# Nanobody substitutions against a Lachnospiraceae GIY-YIG homing endonuclease

Target, a GIY-YIG homing endonuclease from Lachnospiraceae: MANWYKNLYVGETAKGRERKIRHQVNRGRFLPGLYLITYAANEKDQLDIIESRYLVQKRVRNTLPEIIGVAFGYQEALEIVREIAEEAFENTGDCDFRHFLQSNTPRQSSGASNL

Starting nanobody, numbered sequentially along the chain: EVQLVESGGGLVQPGGSLRLSCAASGRTSSINMMAWFRQAPGQEREFVAGIRSSDGSTLYADSVRGRFTNSRDNSKNTLYLQMNSLRAEDTAVYYCAALVVSVRRAEYPPNGEVYWGQGTLVTVSS

This is the structural model for those sequences.
Amino acid sequence: MANWYKNLYVGETAKGRERKIRHQVNRGRFLPGLYLITYAANEKDQLDIIESRYLVQKRVRNTLPEIIGVAFGYQEALEIVREIAEEAFENTGDCDFRHFLQSNTPRQSSGASNL
Amino acid sequence: EVQLVESGGGLVQPGGSLRLSCAASGRTSSINMMAWFRQAPGQEREFVAGIRSSDGSTLYADSVRGRFTNSRDNSKNTLYLQMNSLRAEDTAVYYCAALVVSVRRAEYPPNGEVYWGQGTLVTVSS
């Protein structure tokens, strides 16, 4: 069973197909043109973009990091990575995508809405 | 590399206006987003306003929405922050920042960098 980010990023053309995508990927299968955005396998890099067709390889499935996003086409996958980077930048002023995604709950803004 | 230079800070009375400028140089075509952050003494740096290069959309912190206007002159690679209806709590050092995202296929995994200016002081006081 693959590890899925709780607030999965879904590319524009992948919207409405998330259940099918999860089902196929969890079974070690792929969809034509489907890309996965994952945490990078090493501690130095932030994210990887992986073609889902490589899931047919057992070594790839067994070492697949948590899936952060799904997209059809490489361009859509790039836009997801850019979206994540922009959100991290807005939230913390840095581009530590891993830290931003793992915390997933920015501090609430101060002011009247605090309880 | 990207280099950012802020200008336009100064002393202004409450209710007044000020316009900050941030000139970007270097590999400016690589910038994904430019933004203003601010930091008052003893406080954490906070996001003020940003502009995405992809579609020109602007974002504002709730504390400045309706009072500040962020804009960009692409021909000059310059980011502007028009600050109106200034309040004492707007007193801070204002920083310009630029996000650059490098996205490559498997050989060069996605990476990002943030470039900062040195800051310009805005003081709102009687």

All structures and binding outcomes here are computed predictions; none comes from an assay.

## Step 1: G112N

With G112N in CDR3, predicted binding is much weaker. The glycine only grazes target C95 and F97, whereas asparagine presses against both. The extra contact brings no benefit, which suggests that the spot is cramped or that the loop needs glycine's backbone freedom.

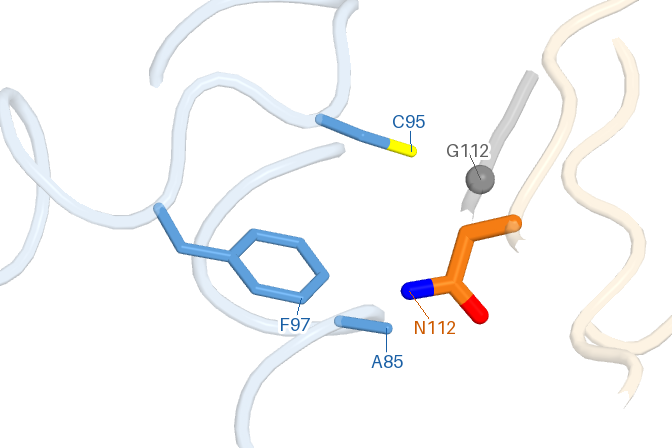
G112N near target A85, C95 and F97, with the old side chain in gray, the new one in orange and target residues in blue. Each close-up shows one of several predicted models, with close polar atoms joined by dashes; only those that persist from model to model count as bonds in the text.

## Step 2: G112E

G112E is disfavored by the calculation, though less severely than asparagine. Glutamate also rests against target C95 and F97, with no salt bridge to offset its charge. The likely shared problem is having a sizable side chain here, so glycine stays.

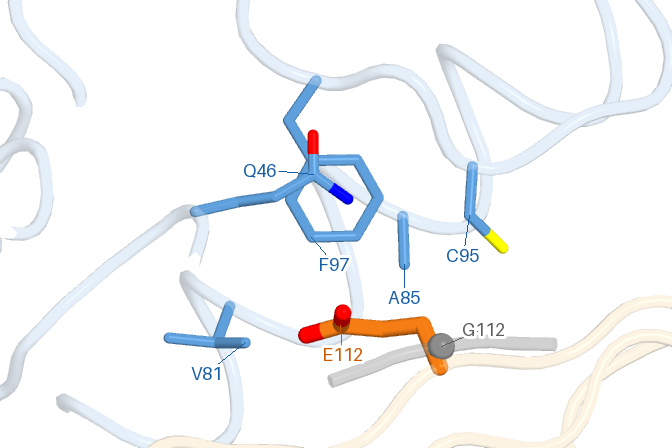
G112E with target Q46, V81, A85, C95 and F97.

## Step 3: L99V

L99V in CDR3 leaves predicted binding about the same. Leucine spans target A85, E86 and F89, while the shorter valine reaches only F89. Binder N32 gains contact with target R82, but binder M33 and R52 let go of target E90, and binder R105 loses its backbone hydrogen bond to target Y74. Retaining the F89 contact may be enough. The running best keeps leucine.

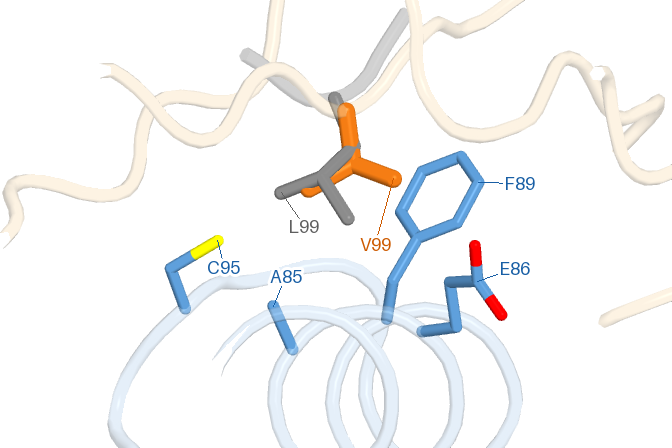
L99V with target A85, E86, F89 and C95.

## Step 4: N32F

N32F in CDR1 makes predicted binding far weaker. Asparagine skims target R82 and E86, and phenylalanine lies against both. A bulky nonpolar ring may suit this charged patch poorly. Binder L99 also gains contact with target C95, and the bond from binder R105 to target Y74 disappears, though that loss was tolerated in step 3.

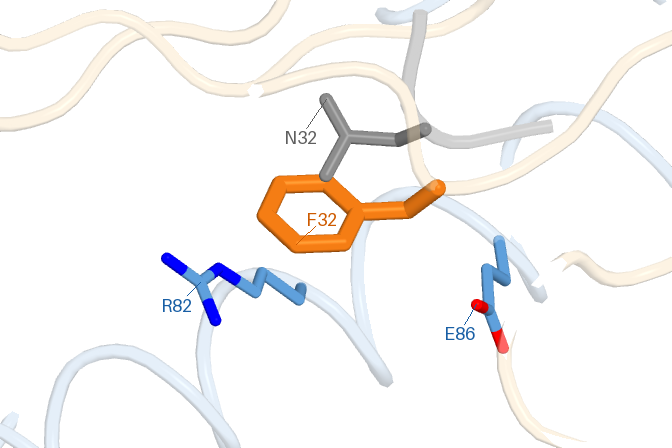
N32F with target R82 and E86.

## Step 5: P109K

The calculation favors P109K in CDR3. Proline simply rests against target D45; lysine keeps that contact and forms salt bridges with target D45 and D48, a natural match for this acidic patch. Binder Y108 also gains a backbone-to-backbone hydrogen bond with target I49, perhaps because the loop is freer without proline. Although binder R105 again loses its bond to target Y74, this design becomes the running best.

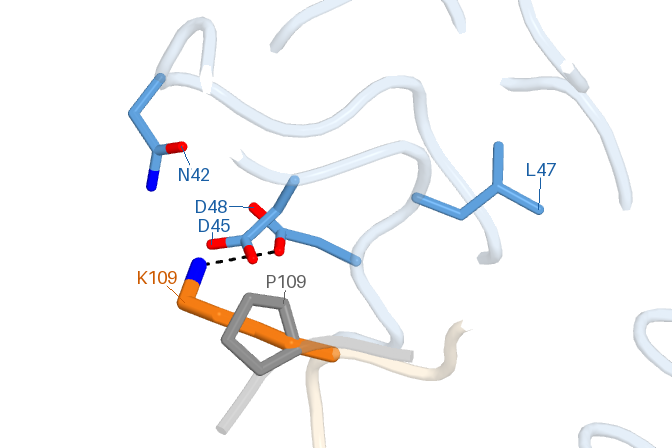
P109K with target N42, D45, L47 and D48.

## Step 6: V114T

Predicted binding is essentially unchanged by V114T in CDR3. Threonine has nearly the shape of valine and touches the same target residues, F89 and D94, so shape may matter more than polarity here. Binder R105 picks up contact with target Y74, but the substitution is not carried forward.

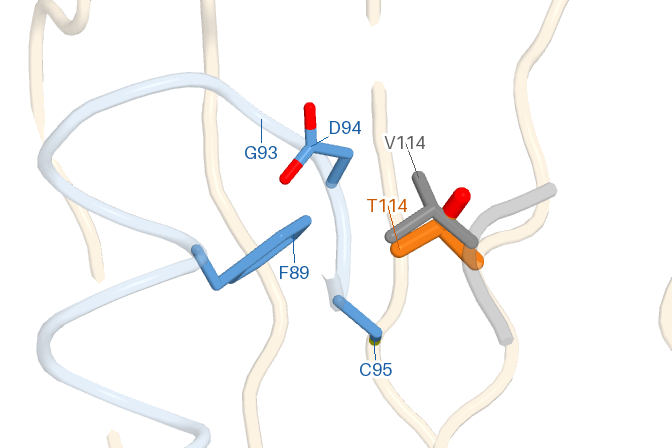
V114T with target F89, G93, D94 and C95.

## Step 7: V101P

V101P in CDR3 weakens predicted binding. Valine lightly brushes target V81 and A85, while proline makes no lasting contact. Elsewhere, binder N32 meets target R82 and binder N111 hydrogen-bonds to target Q46. These contacts explain little of the decline; proline may constrain the loop unhelpfully.

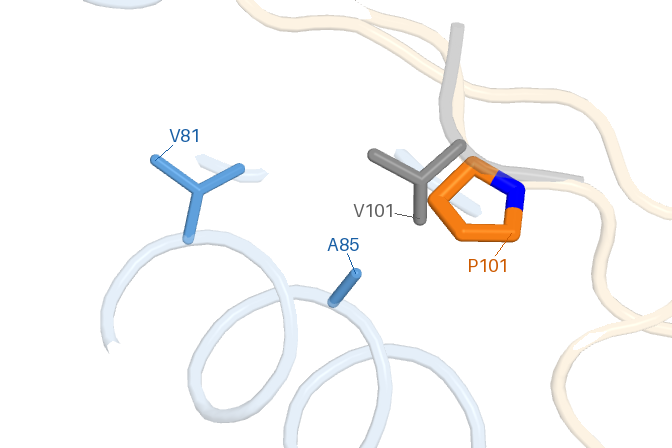
V101P with target V81 and A85.

## Step 8: P110A

With P110A in CDR3, predicted binding is stronger. Proline lies against target L47, I49 and V81. Alanine keeps the V81 contact and forms a backbone-to-backbone hydrogen bond with L47. Unlike proline, it has a backbone NH to donate, which plausibly helps the loop pair with this target strand.

Partners also shift around target D45, which loses its salt bridge to binder K109, gains one to binder R104, and now touches and hydrogen-bonds to binder N111. The running best becomes P109K+P110A.

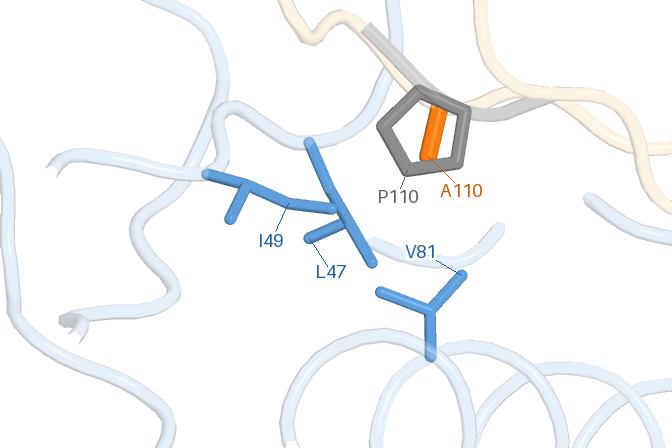
P110A with target L47, I49 and V81.

## Step 9: A98V

A98V in CDR3 makes no real difference to the calculation. Both alanine and valine sit at the fringe of target F89, so the added bulk appears to find nothing useful to fill. Alanine stays.

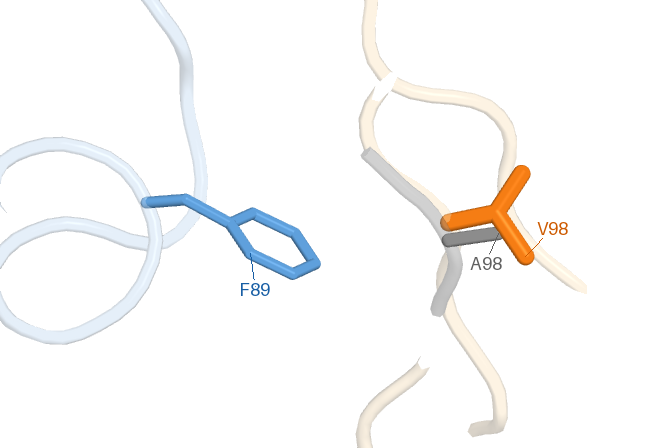
A98V with target F89.

## Step 10: N111L

N111L in CDR3 is disfavored by the calculation. Asparagine sits against target D45 and hydrogen-bonds both to it and to the backbone of target Q46. Leucine merely leans on Q46. It is similar in size but lacks the amide, so the missing hydrogen bonds are the likely cost.

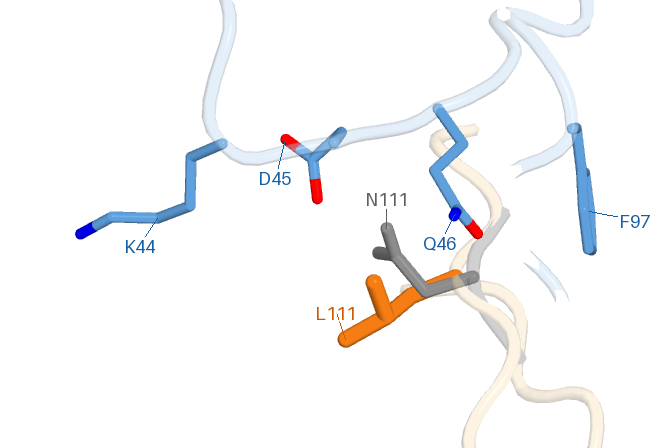
N111L with target K44, D45, Q46 and F97.

## Step 11: G112R

Predicted binding is weaker with G112R. Where glycine grazes target Q46, C95 and F97, arginine contacts them all and hydrogen-bonds to the target backbone at D94 and C95. Binder L99 also reaches target C95. However, binder N111 loses its packing against target D45 and its bond to the Q46 backbone, and binder V114 leaves target D94. Neutral, acidic and basic replacements have all fared worse than glycine, pointing to space or backbone shape as the constraint.

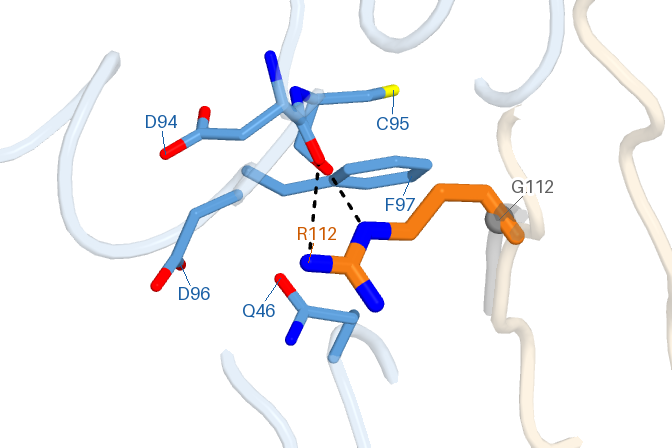
G112R with target Q46, D94, C95, D96 and F97.

## Step 12: N32D

N32D leaves predicted binding roughly level. Aspartate turns a glancing contact with target R82 into a salt bridge. The cost of shedding water, or the nearby negative charge of target E86, may cancel the gain. Together with step 4, this suggests that a small polar residue suits the position. Asparagine is retained.

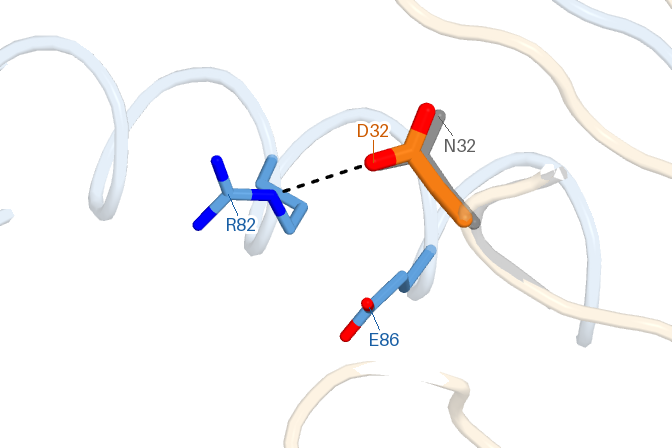
N32D with target R82 and E86.

## Step 13: V101Y

The calculation disfavors V101Y. In place of valine's faint contacts with target V81 and A85, tyrosine rests against target R82 and A85. Binder R52 also ends up close to target R82, and repulsion between these positive charges may outweigh the added packing.

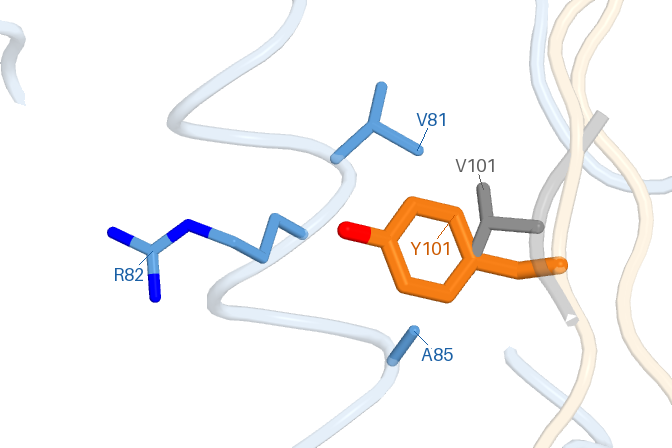
V101Y with target V81, R82 and A85.

## Step 14: V103A

V103A in CDR3 strengthens predicted binding. Valine sits against target L78, whereas alanine only skims L78 and Y74. The gains appear elsewhere: binder L99 meets target C95 as binder V114 leaves it, binder V101 settles against target R82, and binder R105 hydrogen-bonds to target Y35. A smaller side chain may let the whole loop seat better. V103A joins the running best.

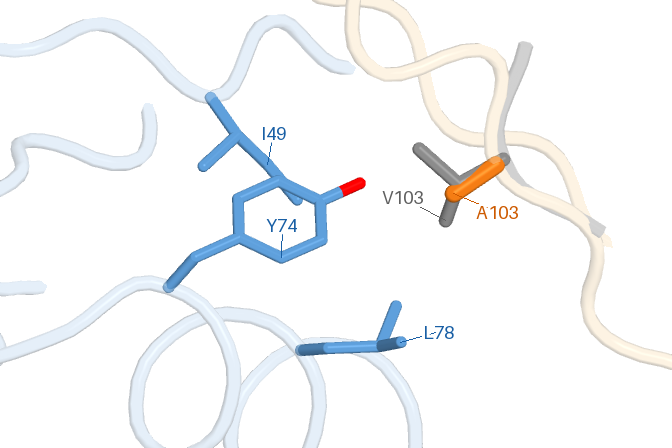
V103A with target I49, Y74 and L78.

## Step 15: A98L

With A98L, predicted binding stays about where it was. Leucine, like alanine and valine, makes only marginal contact with target F89. The position seems to tolerate bulk without profiting from it, and alanine remains.

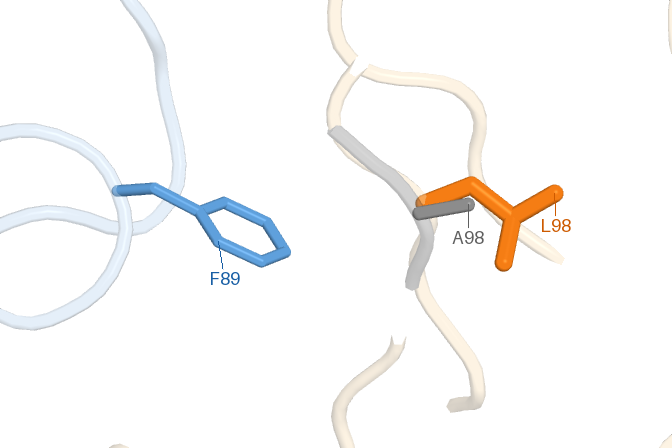
A98L with target F89.

## Step 16: V101Y

V101Y, now on the design carrying V103A, gives weaker predicted binding. Valine already contacts target R82, and tyrosine adds A85. As in step 13, binder R52 comes close to target R82, which supports the idea that the ring promotes an unfavorable meeting of like charges. Valine stays.

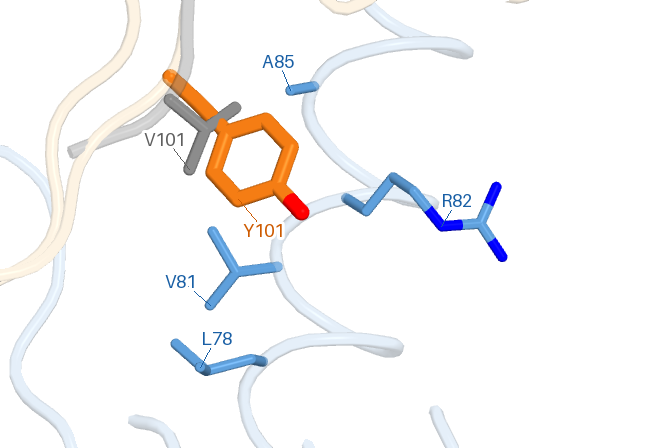
V101Y with target L78, V81, R82 and A85.

## The best design and what the target wants

The best design is V103A+P109K+P110A. Its interface is modelled with confidence, and its predicted binding is much stronger than that of the starting nanobody.

Final sequence: EVQLVESGGGLVQPGGSLRLSCAASGRTSSINMMAWFRQAPGQEREFVAGIRSSDGSTLYADSVRGRFTNSRDNSKNTLYLQMNSLRAEDTAVYYCAALVVSARRAEYKANGEVYWGQGTLVTVSS

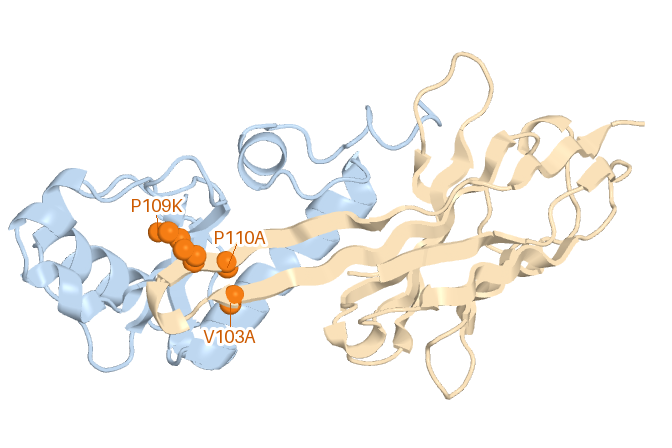
The final complex, with the target in pale blue, the binder in pale orange and side chains that differ from the start as orange spheres.

On the helical side, the modelled interface centers on target F89, surrounded by binder M33, A35, F37, A97, L99 and V114. Binder R52 pairs with target E86, while framework F47 and W116 touch target E90 and G93, respectively. Of these binder positions, only 99 and 114 were varied, and they tolerate valine and threonine, respectively.

Along target D45 to I49, the predictions favor backbone pairing supported by positive and polar side chains. Binder Y108 and A110 bond to the backbone of target I49 and L47, and binder R104 and K109 form salt bridges with target D45 and D48. Lysine at binder position 109 and alanine at 110 are both preferred to proline, and 111 does better with a hydrogen-bonding asparagine than with leucine.

Elsewhere on the binder, the predictions favor compact residues: glycine at 112, alanine at 103, valine at 101 and asparagine or aspartate at 32. They disfavor the larger side chains tried at 112, phenylalanine at 32, and tyrosine or proline at 101, while extra bulk at 98 gains nothing. For this target, they reward matched charges and a well-seated CDR3 more consistently than added side-chain contact.